Biochemist: The target is a barstar family protein from Vibrio: MRIDLIMIENENQLHELMANCFGFPDFYGKNWDAFWDCLCDPGLRNSDLPQVIEFVGSSHLKSTLPESFESLKGCFDGLSREFPNIGTRVDWN

The starting binder is a nanobody: QLQLVESGGGLVQAGGSMRLSCAASRNIIRSVVGWHRQAPGKQRELVAKIYRDDTRYADSVKGRFTISRDNTKNTVYLQMNSLKVEDTAVYYCAALDFSSGRLYWGQGTQVTVSS

This is the structural model for those sequences.
């Protein structure tokens, strides 16, 4: 799955993009603890995570929303580390 | 696929006004829609973007350009006032569709501001 980030200007839009791309529930809290819960628990998602996620425009997000970028990346890094059986790989381009 | 079609470009004198339109092939309610421009020999740059009620403008166009949207027509507008020669560029409509995560581009429309 290819996800473009270059038009994201705030953390609320980033969370809405993530929720729509990954099928998060309507009650999604739009915070990084809720994001982590939805990544780790297939029962909270309306769809499976893709085997490969390509984020495009990562440098734009890192420069405009550095804390949001670090939180997003940290969640996927933690997913790979703590739940390797999920098998999702993430490319930052 | 989301298709975007720009219209409204052309030749205008400095100090003049012009309105660009971007018609989308389906609803854009869950999309960030914006205008970028590319002058000859320069990189493509953001001009303005809109998501719901949130708007953002490049510093070089603040107070002169206004982005707006009509969700019933799936159309985004760029009203350009007090045009300058440095506004001469190809203007591209872009939409980030949240359901797909993909960024879509129009073919562009030429705006030429003459002195």
């Amino acid at each position: 799955m290819r996800i473009d980030l270059i038009m994201i200007e705030n953390e609320n839009q980033l969370h809405e993009l993530m929720a729509n791309c990954f099928g998060f529930p309507d009650f999604y809290g739009k915070n990084w603890d809720a994001f982590w819960d939805c990544l780790c628990d297939p029962g909270l998602r309306n769809s499976d995570l893709p085997q490969v996620i390509e984020f495009v425009g990562s440098s734009h997000l890192k420069s405009t929303l550095p804390e949001s970028f670090e939180s997003l990346k940290g969640c996927f890094d933690g997913l790979s580390r703590e739940f390797p059986n999920i098998g999702t790989r993430v490319d930052w381009n | 696929q989301l298709q975007l079609v720009e219209s409204g470009g052309g030749l205008v004198q400095a100090g003049g006004s012009m309105r660009l339109s971007c018609a989308a092939s389906r609803n854009i309610i869950r999309s960030v829609v914006g205008w970028h421009r590319q002058a000859p020999g320069k990189q493509r740059e953001l001009v303005a973007k809109i998501y719901r009620d949130d708007t953002r403008y490049a510093d070089s166009v603040k107070g002169r350009f206004t982005i707006s949207r009509d969700n019933t027509k799936n159309t985004v507008y760029l009203q350009m006032n007090s045009l300058k020669v440095e506004d001469t560029a190809v203007y591209y409509c872009a939409a980030l569709d949240f359901s797909s995560g993909r960024l879509y581009w129009g073919q562009g429309t030429q705006v030429t501001v003459s002195s």

Where does it sit?

Structural biologist: On the target's strand around D4, loop around M7 and E9, and helix from Q13 to C21. Numbering runs sequentially along each chain, without an antibody scheme. Every structure and binding effect here is a computed prediction, not a measurement.

Biochemist: Is the nanobody a worse binder after G34A, D54F and L96F?

Structural biologist: Its G34 grazes target M7, D54 skims the loop and Q13, and L96 in CDR3 rests against D4, M7 and I8. Yes, predicted binding is far worse, with no reliable pose. Added bulk may crowd M7, but no mutation is isolated.

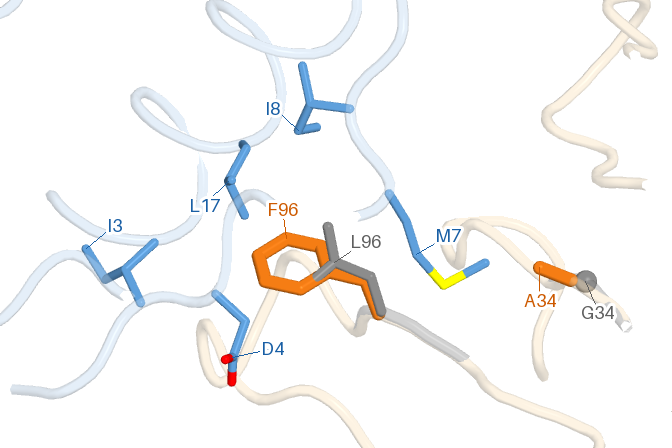
L96F and G34A, overlaid on the earlier pose near target D4, M7 and I8, with old side chains gray, new ones orange and target residues blue. The close-ups each come from a single predicted structure, whose polar contacts are dashed; only those that persist from model to model count as bonds in the text.

Biochemist: How does the R30N, V32I variant compare with the start?

Structural biologist: In CDR1, R30 brushes target N20 and V32 touches M7. The variant is predicted to bind more tightly and becomes the working design. N30 stays peripheral, while I32 also reaches I8 and Q13, and binder F98 loses I8. Isoleucine's extra carbon plausibly fills space, though either mutation could contribute.

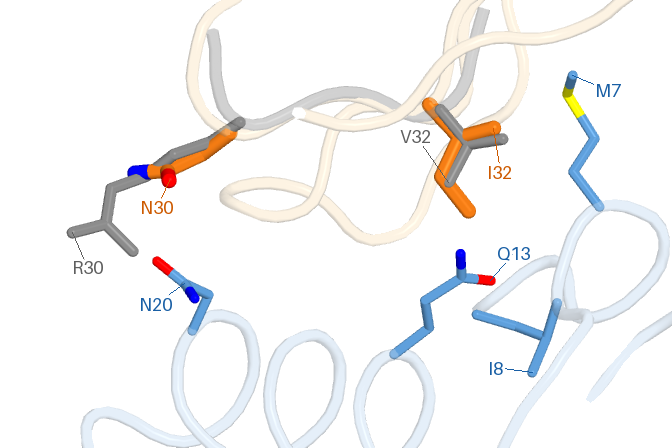
V32I and R30N with target M7, I8, Q13 and N20.

Biochemist: Does F98M cost us any binding?

Structural biologist: F98 in CDR3 lies against target E16, L17 and N20. No, it gains predicted binding, and we keep it. M98 contacts I8, Q13, E16 and L17, with a backbone hydrogen bond to N20. A flexible chain probably fits between loop and helix better than a rigid ring.

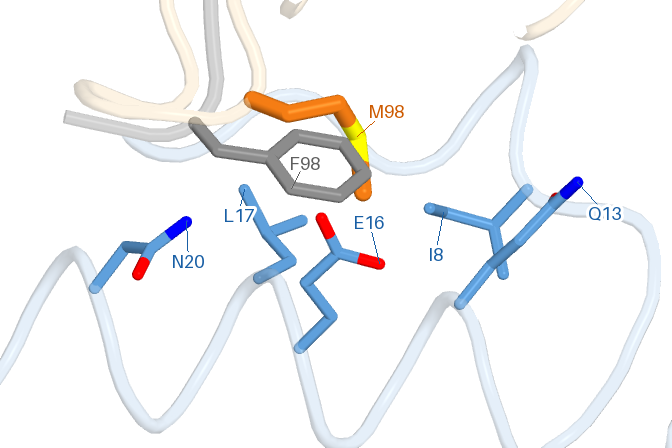
F98M with target I8, Q13, E16, L17 and N20.

Biochemist: Will M98W with G101E engage the target more strongly?

Structural biologist: M98 spans that loop and helix, while G101 hydrogen-bonds to target D4, backbone to backbone. No, far less strongly in the model, which finds no convincing pose. Tryptophan may be too large, or glutamate may crowd the strand and repel D4.

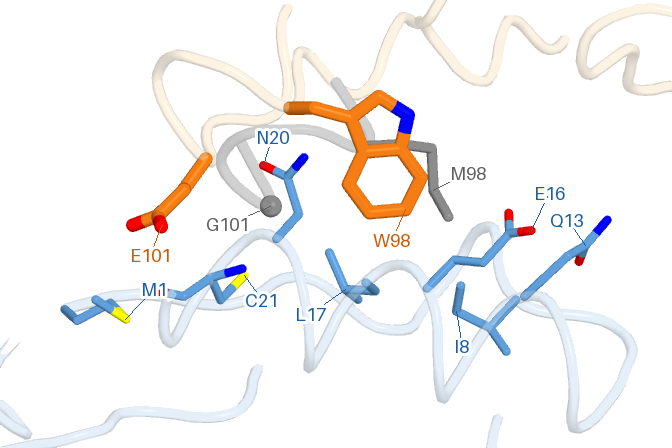
M98W and G101E with target I8, E16, L17 and C21.

Biochemist: Is binding diminished with G34P and R52D?

Structural biologist: G34 lies at the edge of target M7, and R52 in CDR2 forms a salt bridge with E16. Yes, predicted binding is greatly diminished. Binder P34 and H36 now meet M7, but L96 loses I8 and D52 has no lasting contact. Reversing the charge beside E16 is a likely cause, though proline could also distort the backbone.

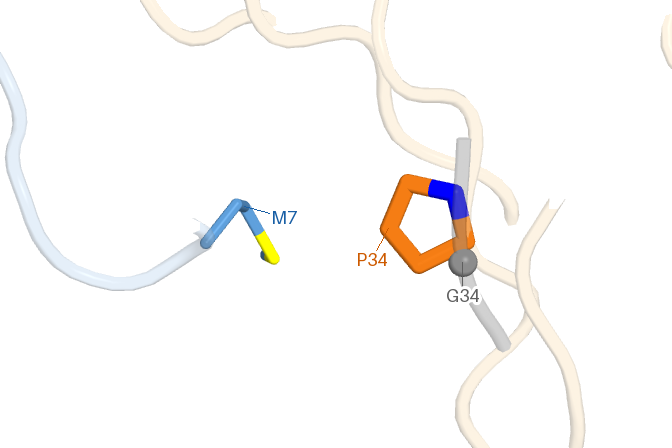
G34P beside target M7.

Biochemist: Is binding preserved with I32L, G101R and L103G?

Structural biologist: I32 now touches only target M7, G101 pairs with D4, and L103 covers D4, I6 and M7. No, it is predicted to fall sharply, without a dependable pose. Removing leucine's hydrophobic cover or crowding the strand with arginine could each explain that.

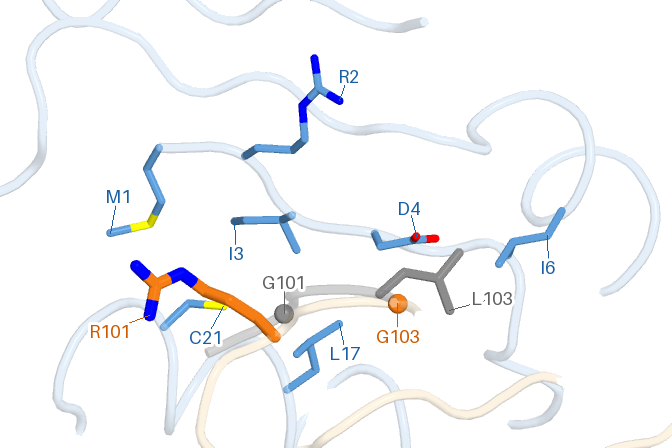
G101R and L103G with target R2, I3, D4 and I6.

Biochemist: Is it a worse binder after I32A and S100V?

Structural biologist: I32 leans on target M7, while S100 in CDR3 only skirts R2 and C21. Yes, far worse by prediction. A32 hardly reaches M7, V100 stays marginal, and binder M98 loses E16, although L103 gains a backbone hydrogen bond to D4. Lost packing at position 32 seems the likelier cause.

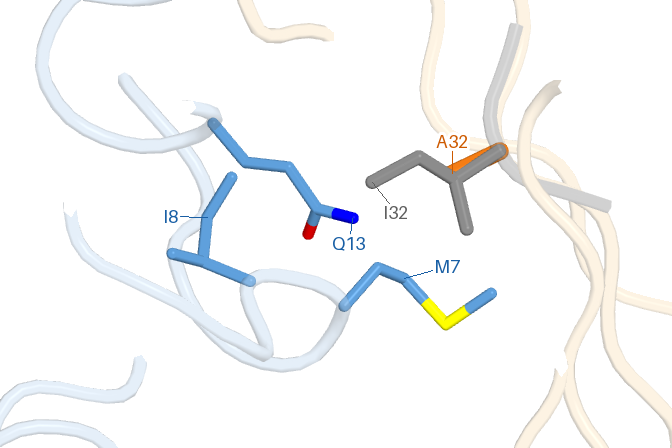
I32A with target M7, I8 and Q13.

Biochemist: How does Y51F compare with the working design?

Structural biologist: Y51 in CDR2 sits against target Q13 and E16, hydrogen-bonding to the latter. Predicted binding is about the same, so Y51 stays. Phenylalanine retains only the Q13 contact, suggesting that the hydroxyl adds little.

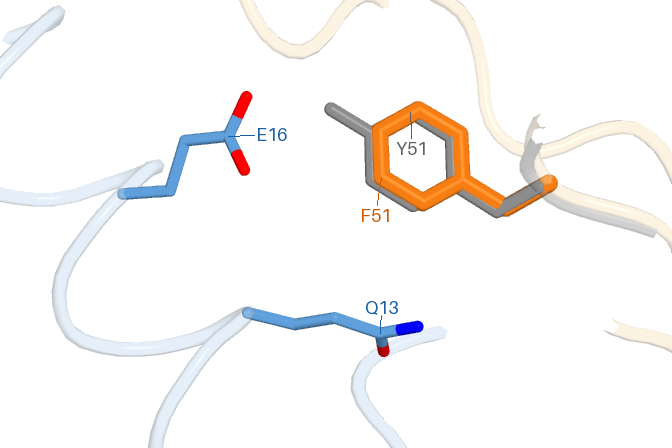
Y51F with target Q13 and E16.

Biochemist: Do K49R and G101K cost us anything?

Structural biologist: K49 in CDR2 lies along target M7 and E9, hydrogen-bonding to M7's backbone and forming a salt bridge with E9. G101 pairs with D4. Yes, much predicted binding is lost, and the pose is uncertain. Arginine keeps the charge, so its shape or crowding at position 101 may be responsible.

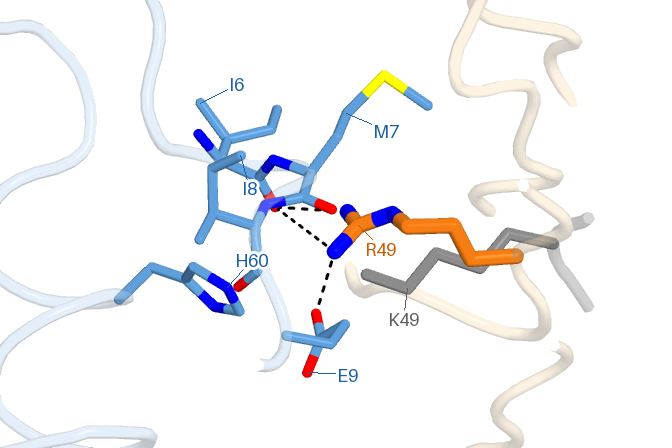
K49R with target I6, M7, I8 and E9.

Biochemist: Will Y51S, S99T and S100R strengthen engagement?

Structural biologist: Y51 contacts target Q13 and E16, and both serines sit at the fringe near C21. No, modelled binding is far weaker. S51 hydrogen-bonds to Q13, while T99 and R100 stay marginal. Binder I32 gains Q13 and L103 a backbone bond to D4, but losing the ring's packing probably outweighs these.

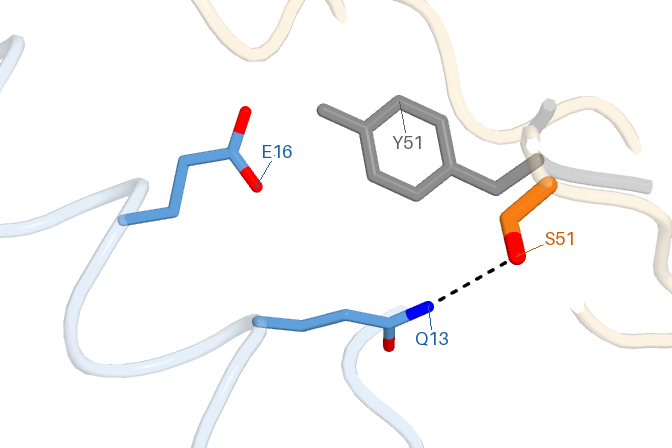
Y51S with target Q13 and E16.

Biochemist: Is binding diminished in the V33W, L103F variant?

Structural biologist: V33 in CDR1 scarcely meets target M7, while L103 covers D4, I6 and M7. Yes, the prediction drops steeply. Both replacements keep those contacts, yet binder Y51 and M98 lose their packing against E16. The larger rings may shift the nanobody away from the helix.

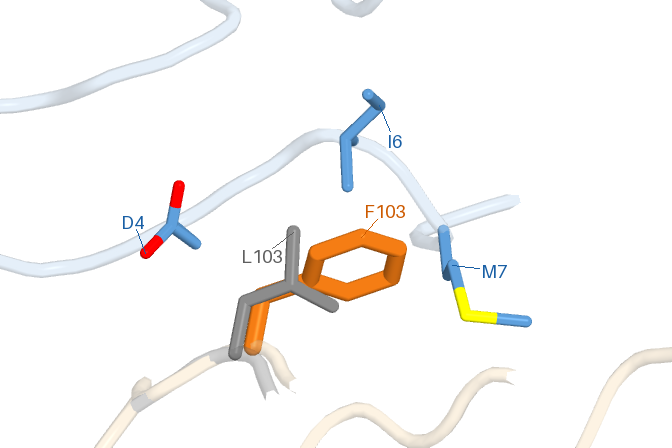
L103F with target D4, I6 and M7.

Biochemist: Is binding preserved with L96W and M98A?

Structural biologist: L96 touches target D4, M7 and I8, and M98 reaches from I8 to the helix. No, expected binding is much reduced, with no trustworthy pose. Tryptophan may overfill one space while alanine empties the next.

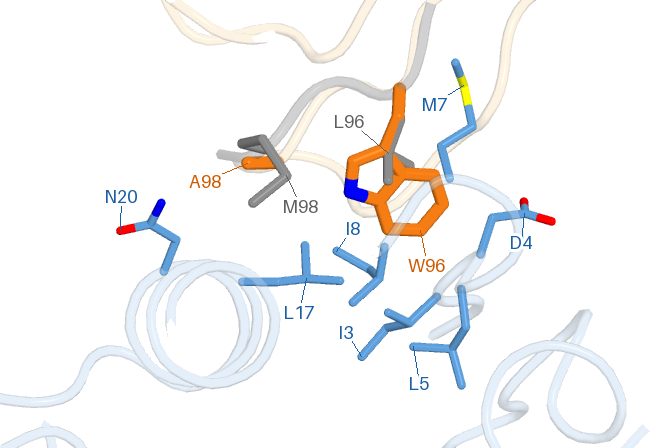
L96W and M98A, overlaid on the earlier pose near target D4, M7, I8 and L17.

Biochemist: Is it a worse binder after S31F, K49H and D53E?

Structural biologist: S31 in CDR1 and D53 in CDR2 make no persistent contact, while K49 holds target M7 and E9. No, it is predicted to bind better, and all three join the working design. H49 rests on M7 and hydrogen-bonds to E9, giving up the salt bridge and backbone bond. F31 and E53 remain unengaged, so histidine's fit is a plausible reason, though it isn't isolated.

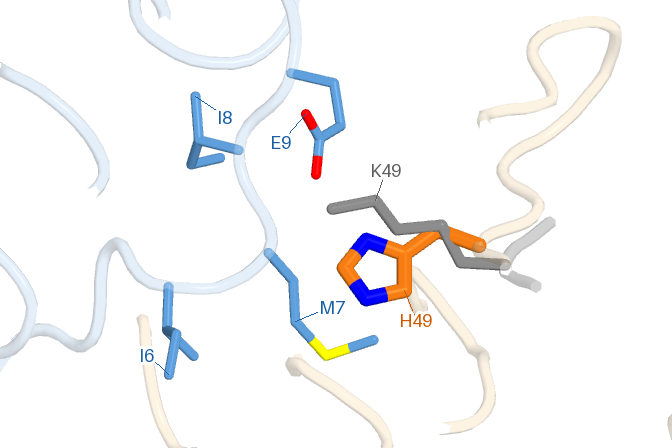
K49H with target I6, M7, I8 and E9.

Biochemist: How does R56H compare with that design?

Structural biologist: R56 in CDR2 lies against target E9 and forms a salt bridge with it. Computed binding is essentially unchanged, and R56 stays. Histidine keeps the packing without the bridge, so that charge pair appears dispensable.

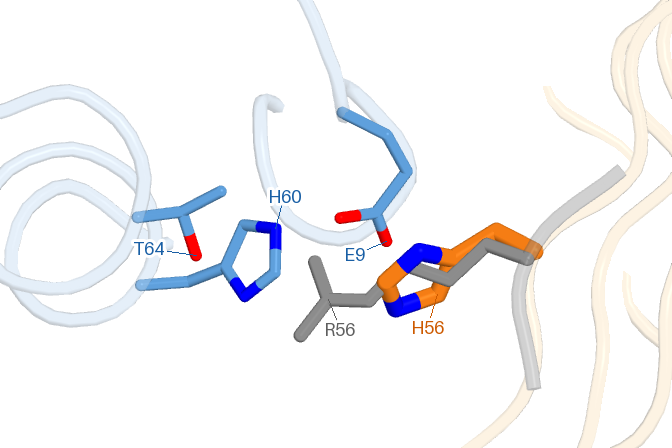
R56H with target E9, H60 and T64.

Biochemist: Does S100T cost any binding?

Structural biologist: S100 lightly brushes target R2, I3 and C21. No, predicted binding holds about level, and we keep serine. Threonine is equally peripheral, so its extra methyl probably finds little to grip.

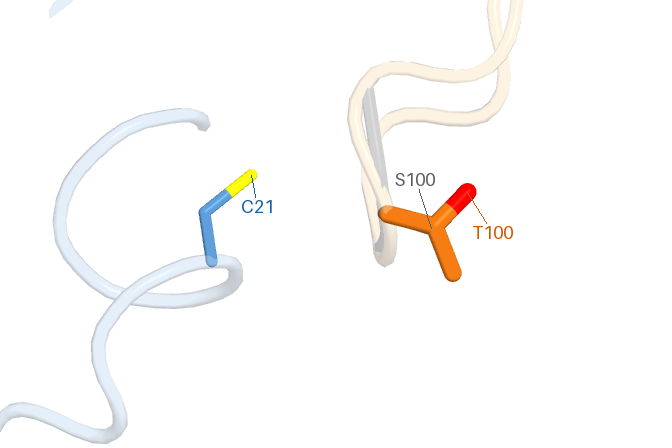
S100T beside target C21.

Biochemist: Will A94Y let the binder engage more strongly?

Structural biologist: A94, at the base of CDR3, touches target M7. No, far less strongly in the prediction, with no credible pose. This mutation stands alone, and the likely reason is that tyrosine takes the room M7 needs.

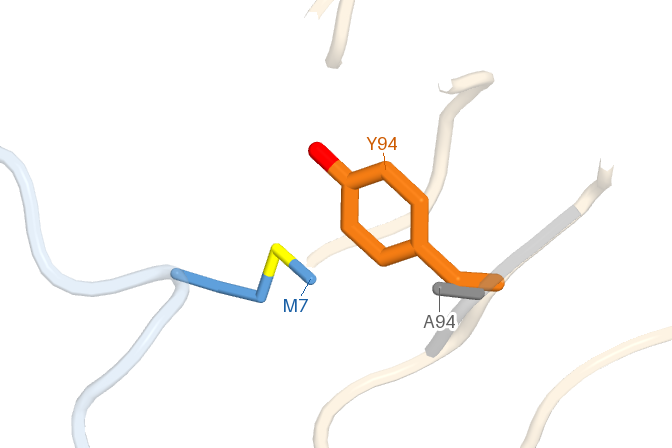
A94Y beside target M7.

Biochemist: Is binding diminished with I32Y, Y51S and G101L?

Structural biologist: I32 meets target M7, Y51 meets Q13 and E16, and G101 pairs with D4. Yes, predicted binding is heavily diminished, and the placement is unclear. Crowding at the loop or strand, or losing the ring against the helix, could each contribute.

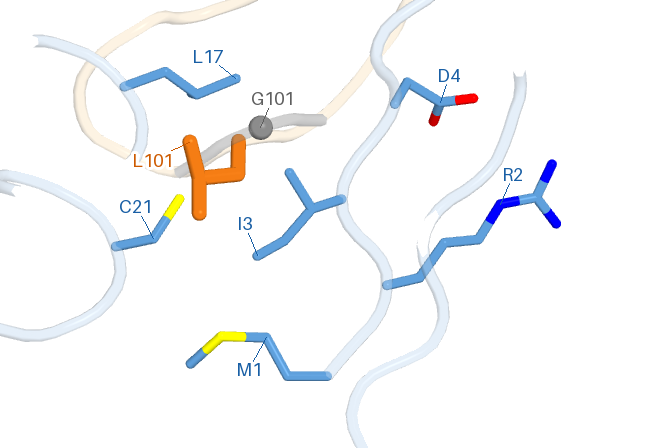
G101L, overlaid on the earlier pose near target R2, I3 and D4.

Biochemist: Is binding preserved with I32V, M98L and L103F?

Structural biologist: I32 and L103 both contact target M7, L103 also covers D4 and I6, and M98 spans I8 and the helix. No, modelled binding is greatly reduced, without a reliable pose. All three remain hydrophobic, which suggests that shape matters too.

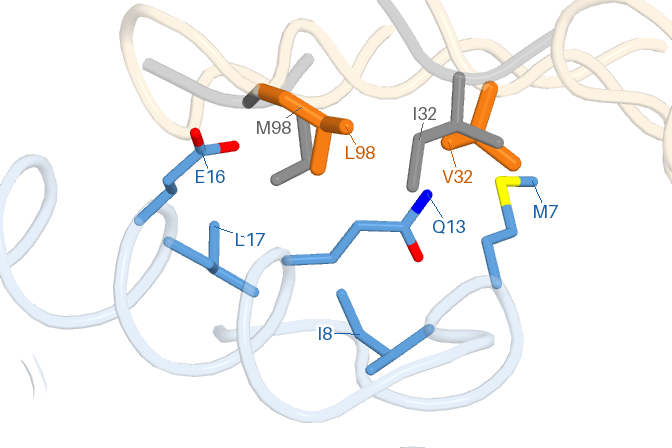
M98L and I32V with target M7, I8, Q13, E16 and L17.

Biochemist: Which design comes out best, and what does this target want?

Structural biologist: The one carrying R30N, S31F, V32I, K49H, D53E and F98M, which has a confidently modelled interface and is predicted to bind far better than the start: QLQLVESGGGLVQAGGSMRLSCAASRNIINFIVGWHRQAPGKQRELVAHIYREDTRYADSVKGRFTISRDNTKNTVYLQMNSLKVEDTAVYYCAALDMSSGRLYWGQGTQVTVSS

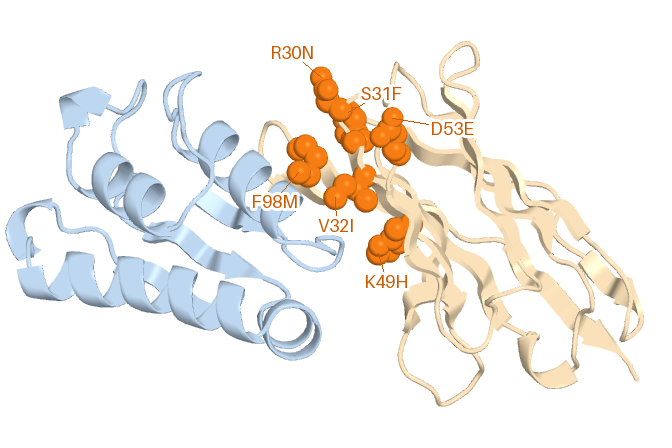
The final complex, with the target pale blue, the binder pale orange and side chains that differ from the start as orange spheres.

Structural biologist: The predictions favor a snug hydrophobic cradle for target M7, built from binder I32, L96, L103 and a small A94, with flexible M98 reaching between target I8 and the helix. They favor glycine at 101 against D4's backbone: every variant replacing it fares far worse, although each carries other mutations.

Around that core, they favor binder H49 beside target E9, a positive R52 facing E16, and an aromatic ring at 51 against Q13. The binder's Y51 hydroxyl and R56 salt bridge each look optional, and position 100 accepts serine or threonine.

The clearest thing to avoid is a large ring at 94. The combined variants also argue, less directly, against aromatics at 96 and 103, tryptophan at 98, an acid at 52, and cutting back the side chains at 32, 51, 98 or 103.